Engineer: The starting design is a 116-residue nanobody: EVKLVESGGGLVQPGGSLRLSCAASGSLSNFLLMGWYRQTPGKQRDLVADITSGGSTFYGDSVKGRFTISRDNTKNTVYLQMNSLKPEDTAVYYCYGITRRLKLYWGQGTQVTVSS

Its target is amidophosphoribosyltransferase from Halobacillus: MRTCEDCRRWHDTNPHLLENNTSVYQYNAAAKELVARWKYRGDYILLQALKNDVQEKWVKKGMKGQMLVTVPLSVEREKERGFNQSEAIIHLLGEKPVQLFERTHNEKQSKKGKKERMLAENPFKLIEPISSPVVIVDDIYTTGRTVRHMASLLRKNGCPSVSSFTIFR

Folding the sequences together gives this model.
């Protein structure tokens, strides 16, 4: 059983970056199988099988009509996969994806020590600031680092609130 | 609790065919995804094929063009037609299913042996 101390520490270091995360399913053994096939096959068909539950959760939480921001793939991943899972989820919701971010290139990190890269580097670059509330959409919420890195950049550049919506947690 | 029961395994010569069946104890409509893994001793399980509730199929590279997955909703059964069998297809074949509530179920496995 995970201790409340780990949860408290994470919350205390970043108390207001992220308003909340809304997720549709637990990230269990079945979810891991689906995510693996989803990412490996690049297959919207598996996402479509979850459509009703995902849409129902979205509507029930009153999030319809909010600005939905994608999580960008790296350049290498985009060439390999040919689609962005974050965009696919937003399309599943019947909403318009908004691209406000790029990932930084690995070559920019080559001269820094491994510890400094892990502690200091935000892997995202905000390409357009926004002054309205944002929902970041992704497939899985694990530690929340991806979403919090993006939220940090948005909050520093005028975004009044950031939430996330994920399929699994 | 859902149960998955495989049948149709056996011994066959190279170039031969077998048809595996996976019968579910409940309606196939309860599954988002059903399919087959196989495992040879000492190796990790390999994904062979799967089929979604909507009928979309996926095949592993080593079986594409030789194996066909299908479903029969009236019999609550998923089939794996295996043609042009090779010795490397020898394995225990496991049916699996992922339900709408995201629960993962496995069958007990059926042996397929391809040998002259």
């Amino acid at each position: 059983m995970r201790t409340c101390e780990d949860c408290r520490r994470w919350h205390d270091t970043n108390p207001h970056l992220l308003e909340n995360n809304t997720s549709v399913y637990q990230y269990n053994a079945a979810a891991k199988e689906l995510v693996a096939r989803w990412k490996y096959r690049g297959d919207y068909i598996l996402l479509q099988a979850l459509k009703n539950d995902v849409q129902e959760k979205w509507v029930k939480k009153g999030m319809k009509g909010q600005m939905l921001v994608t999580v960008p793939l790296s350049v290498e991943r985009e060439k390999e996969r040919g689609f962005n899972q974050s965009e696919a989820i937003i399309h599943l919701l019947g909403e318009k994806p908004v691209q406000l971010f790029e990932r930084t290139h690995n070559e920019k990190q080559s001269k820094k020590g491994k510890k400094e890269r892990m502690l200091a580097e935000n892997p995202f670059k905000l390409i357009e600031p926004i002054s309205s509330p944002v929902v970041i959409v992704d497939d899985i919420y694990t530690t929340g680092r991806t979403v919090r890195h993006m939220a940090s950049l948005l909050r520093k550049n005028g975004c009044p609130s950031v939430s996330s919506f994920t399929i699994f947690r | 609790e859902v149960k998955l029961v495989e049948s149709g395994g056996g011994l066959v010569q190279p170039g031969g065919s077998l048809r595996l069946s996976c019968a579910a104890s409940g309606s196939l409509s309860n599954f988002l995804l059903m399919g087959w893994y196989r495992q040879t001793p000492g190796k990790q399980r390999d994904l062979v094929a799967d089929i979604t509730s909507g009928g979309s199929t996926f095949y592993g590279d080593s079986v594409k063009g030789r194996f066909t997955i299908s479903r029969d909703n009236t019999k609550n059964t998923v089939y794996l037609q295996m043609n042009s069998l090779k010795p490397e297809d020898t394995a225990v074949y496991y049916c699996y299913g992922i339900t709408r509530r995201l629960k993962l179920y496995w069958g007990q496995g059926t042996q397929v042996t391809v040998s002259s």

How does the nanobody sit?

Analyst: Against a mostly helical patch. Numbering sequentially along each chain, with no antibody scheme, the binder's CDR3 residues I98, L102 and L104 cover the target around Y25, A30 and L34. Binder L33, Y37, L47, D50 and Y96 surround target R37, while CDR2 lies against target R41 and I45. Every structure and change in binding here is computed, not measured.

Engineer: Each round is compared with the best design so far, the parent sequence. Would the binder replacements T52S and Y96L hurt how it sticks?

Analyst: Yes, they are predicted to hurt. In CDR2, T52 rests on target I45, whereas serine, a methyl group smaller, only grazes I45 and L46. In CDR3, leucine loses Y96's hydrogen bond and packing with target R37. Either loss could matter.

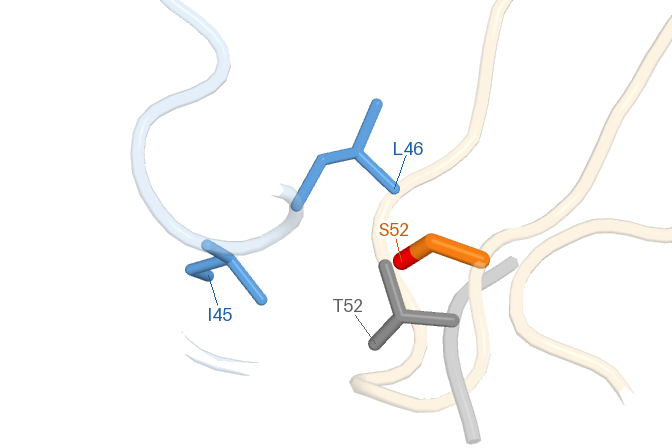
T52S beside target I45 and L46, with the old side chain gray, the new one orange and the target's residues blue. Each close-up shows one of several predicted models, with close polar atoms joined by dashes; a bond that most other predictions lack is treated as absent in the text.

Engineer: What is the impact of S56A with Y96L?

Analyst: Predicted binding strength is about the same, so the parent stays. CDR2 position 56 loosens against target I45, and binder positions 96 and 47 lose target R37. Y96's hydrogen bond seems dispensable, which casts suspicion on T52S in the previous round.

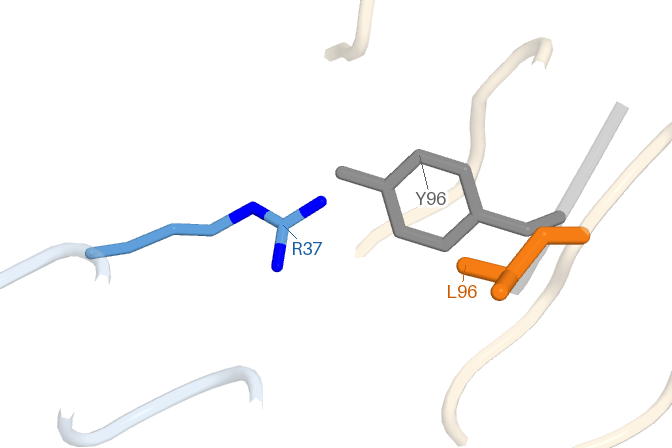
Y96L beside target R37.

Engineer: Do L33K and T52K weaken the interaction?

Analyst: Yes, greatly, in the prediction. L33, in CDR1, lies against target R37 and L46, and T52 against I45. The variant has no reliable placement, so its contacts are unknown, but a lysine beside R37 could be repelled.

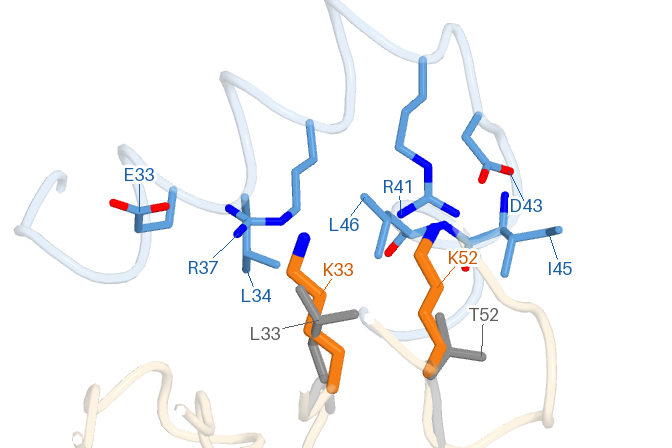
L33K and T52K laid onto the parent's pose, with target E33, L34, R37, R41, D43, I45 and L46.

Engineer: Is T52K with R100Q a gain or a loss?

Analyst: A predicted wash, and neither is kept. K52 forms a salt bridge with target D43 and leans on I45 and L46, but binder D50 loses its bridge to target R41, perhaps cancelling the benefit. CDR3 position 100 hardly reaches the target either way. Tolerance of K52 here points to L33K as the earlier problem.

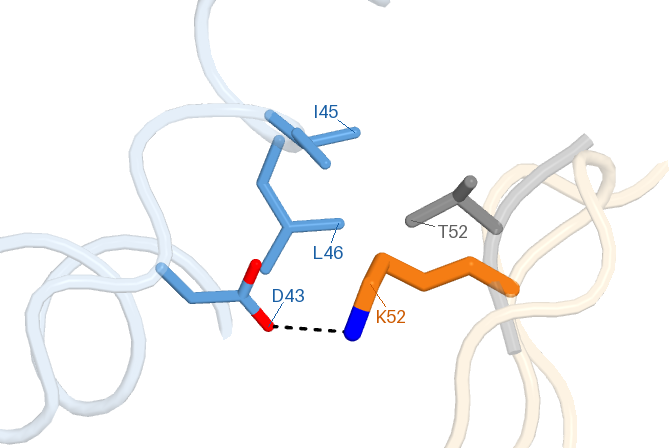
T52K beside target D43, I45 and L46.

Engineer: Would L33R with R100I be preferred over the parent sequence?

Analyst: No, the parent is expected to bind far better, and the variant cannot be placed with confidence. R100 only skims target Y25 and D53, so the likelier cause is again a positive charge replacing leucine beside target R37.

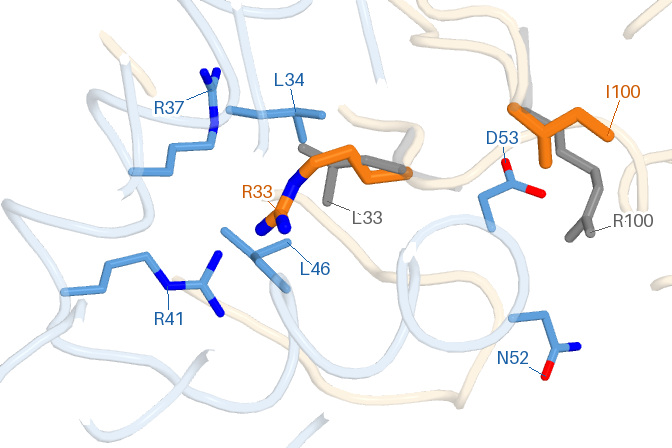
L33R and R100I laid onto the parent's pose, with target L34, R37, R41, L46, N52 and D53.

Engineer: Would T52N alone hurt binding?

Analyst: No, it is predicted to help, and it joins the parent sequence. Position 52 trades packing against target I45 for a hydrogen bond to D43, while binder L47 loses target R37. The amide apparently suits that acidic neighbour.

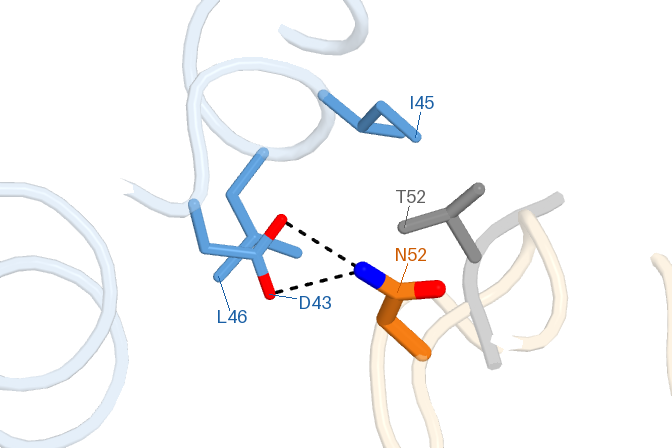
T52N beside target D43, I45 and L46.

Engineer: What do S53V and I98V do to binding strength?

Analyst: Computed binding strength increases, and both carry forward. CDR2 position 53 still just brushes target I45, and the smaller V98 keeps target A30, E33 and L34. Binder L33 gains target L34, while binder L32 loses target A49. These contacts do not clearly explain the gain.

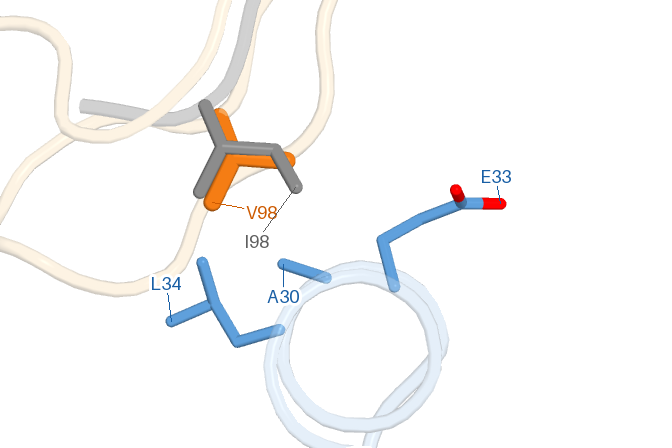
I98V beside target A30, E33 and L34.

Engineer: Does L102N weaken the interaction?

Analyst: Yes, the modelled interaction weakens. L102 nestles against target Y25, L34 and F168, its backbone bonded to N28. Asparagine keeps Y25 and that bond, and adds hydrogen bonds to target N28 and the Q26 and A31 backbones, but loses L34 and F168. Extra polar bonds apparently cannot repay the lost hydrophobic packing.

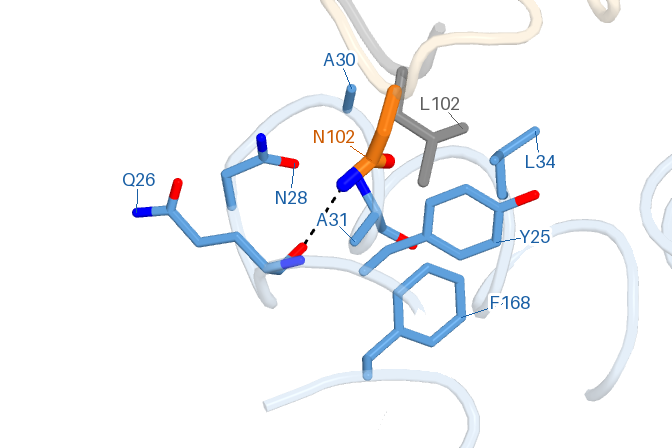
L102N among target Y25, Q26, N28, A30, A31, L34 and F168.

Engineer: Is D50Y with N52T a gain or a loss?

Analyst: A large predicted loss, with no dependable pose. The replacements remove the CDR2 side chains that form a salt bridge to target R37 and a hydrogen bond to D43. The starting design accommodates T52, so swapping D50's charge for a bulky ring is probably the greater cost.

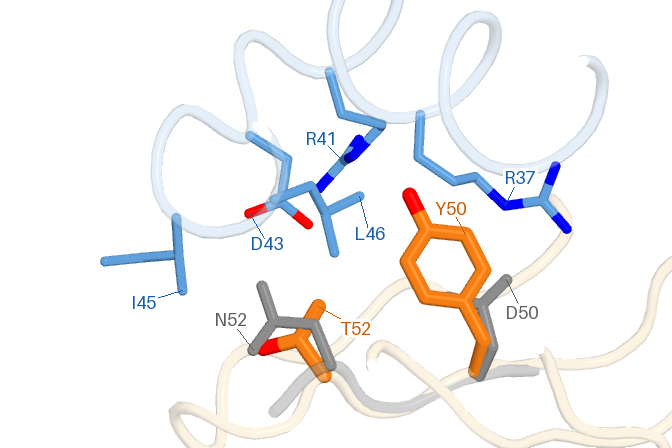
D50Y and N52T laid onto the parent's pose, with target R37, R41, D43, I45 and L46.

Engineer: Would D50P with L102S be preferred over the parent?

Analyst: No, the parent is predicted to bind much better, and the variant's placement is uncertain. Proline cannot pair with target R37 and may distort the strand, while serine lacks leucine's bulk against target Y25, L34 and F168. Either might suffice.

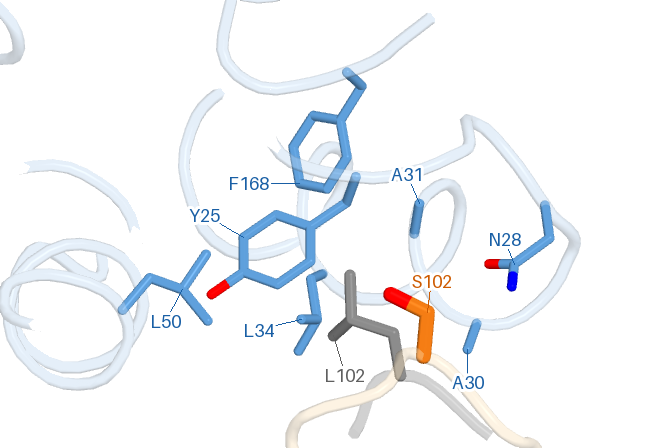
L102S laid onto the parent's pose, with target Y25, N28, A30, A31, L34, L50 and F168.

Engineer: Would Y96D and L102T hurt?

Analyst: Yes, they are predicted to hurt badly, leaving no trustworthy pose. Y96 hydrogen-bonds to target R37, and an aspartate there might be repelled by nearby target E33. Threonine offers less nonpolar surface to the patch L102 covers. This round cannot separate the two effects.

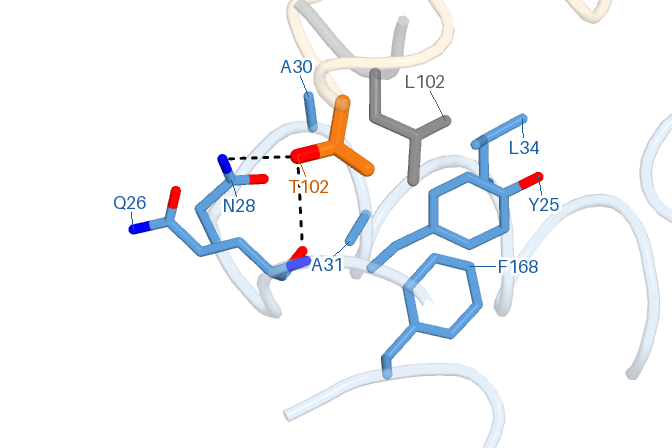
L102T among target Y25, Q26, N28, A30, A31, L34 and F168.

Engineer: What is the impact of T57N with L102F?

Analyst: Predicted binding strength falls sharply, and no convincing pose emerges. T57, in CDR2, has no lasting target contact. Phenylalanine may be too bulky for L102's place among target Y25, L34 and F168, though an indirect effect of T57N remains possible.

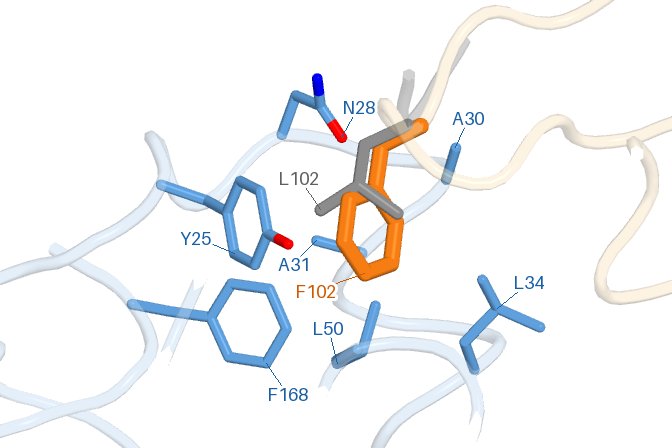
L102F among target Y25, N28, A30, A31, L34, L50 and F168.

Engineer: Do G54F and L102I weaken the interaction?

Analyst: No, the modelled interaction tightens, and both enter the parent sequence. In CDR2, G54 scarcely meets target I45, whereas phenylalanine spreads over I45, Q48 and A49. I102 keeps target Y25, L34 and the N28 backbone bond, exchanging F168 for A30 and A31. Elsewhere, binder S56 and F58 gain contacts with target R37 as Y96 loses its hydrogen bond there. Both replacements plausibly improve hydrophobic fit, but neither is isolated.

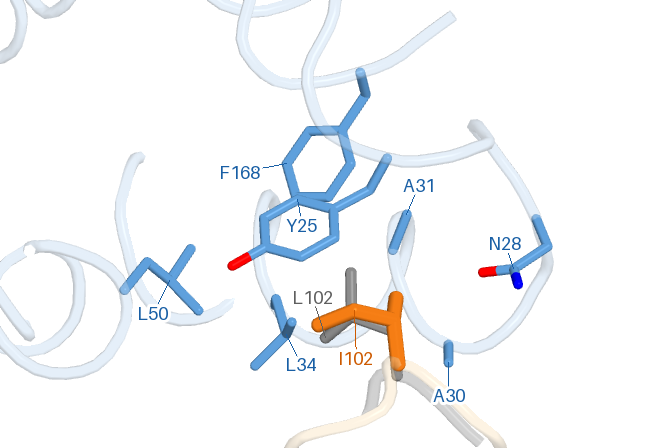
L102I among target Y25, N28, A30, A31, L34, L50 and F168.

Engineer: Is F54R with F58A a gain or a loss?

Analyst: A heavy predicted loss. R54 keeps target I45 but loses Q48 and A49. F58, also in CDR2, lies against target R37 and R41, while alanine barely reaches R41, and neighbouring contacts disappear too. Broad aromatic faces seem to suit this surface, though each ring's share is unknown.

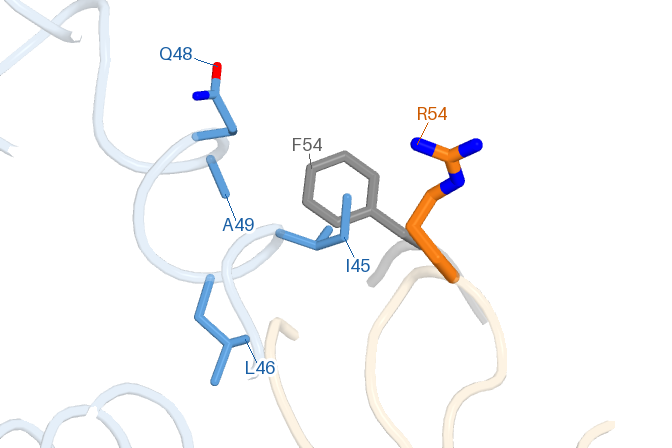
F54R beside target I45, L46, Q48 and A49.

Engineer: Would I102S be preferred over the parent sequence?

Analyst: No, the parent is expected to bind far better. I102 fits against target Y25, A30, A31 and L34, and serine alone is enough to leave the pose unresolved. A small polar side chain presumably cannot fill that hydrophobic site.

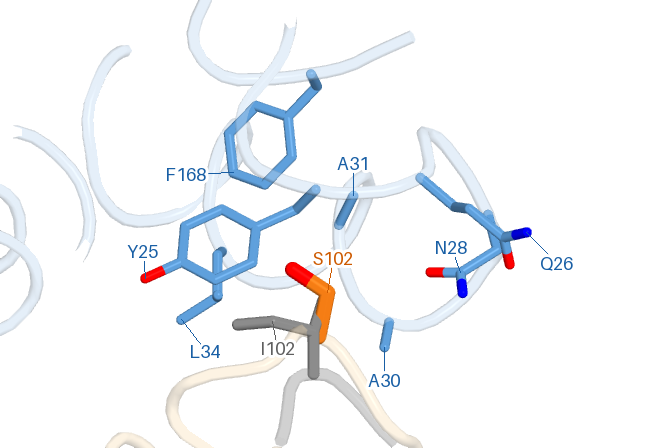
I102S among target Y25, Q26, N28, A30, A31, L34 and F168.

Engineer: Which design is best overall?

Analyst: The one carrying T52N, S53V, G54F, I98V and L102I. It is predicted to bind far better than the start, with a confidently modelled interface. Its sequence is: EVKLVESGGGLVQPGGSLRLSCAASGSLSNFLLMGWYRQTPGKQRDLVADINVFGSTFYGDSVKGRFTISRDNTKNTVYLQMNSLKPEDTAVYYCYGVTRRIKLYWGQGTQVTVSS

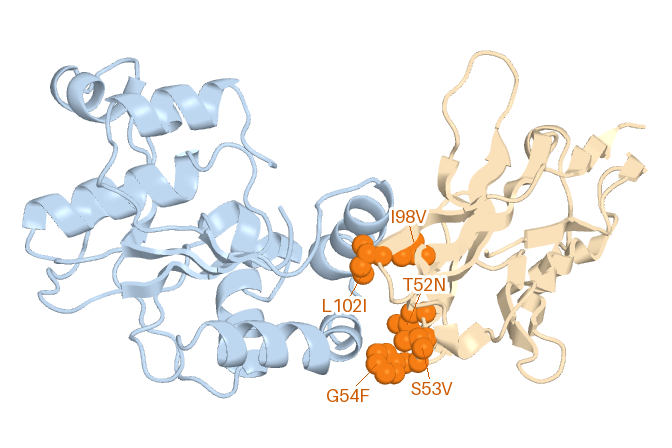
The final complex, target pale blue and binder pale orange, with side chains that differ from the start as orange spheres.

Engineer: What does this target want from a binder?

Analyst: The predictions favor aliphatic CDR3 side chains over the target's A30 and L34 region: isoleucine or leucine at 102, flanked by V98 and L104. Around target R37, they favor leucine at binder position 33, aspartate at 50 and an aromatic ring at 58. They also favor asparagine at 52 for target D43, and phenylalanine at 54 for target I45, Q48 and A49.

They disfavor small or polar residues at 102, even when hydrogen bonds are gained. On the less certain evidence of paired replacements, they also disfavor phenylalanine at 102, positive charge at 33, losing D50, and removing the rings at 54 and 58 together.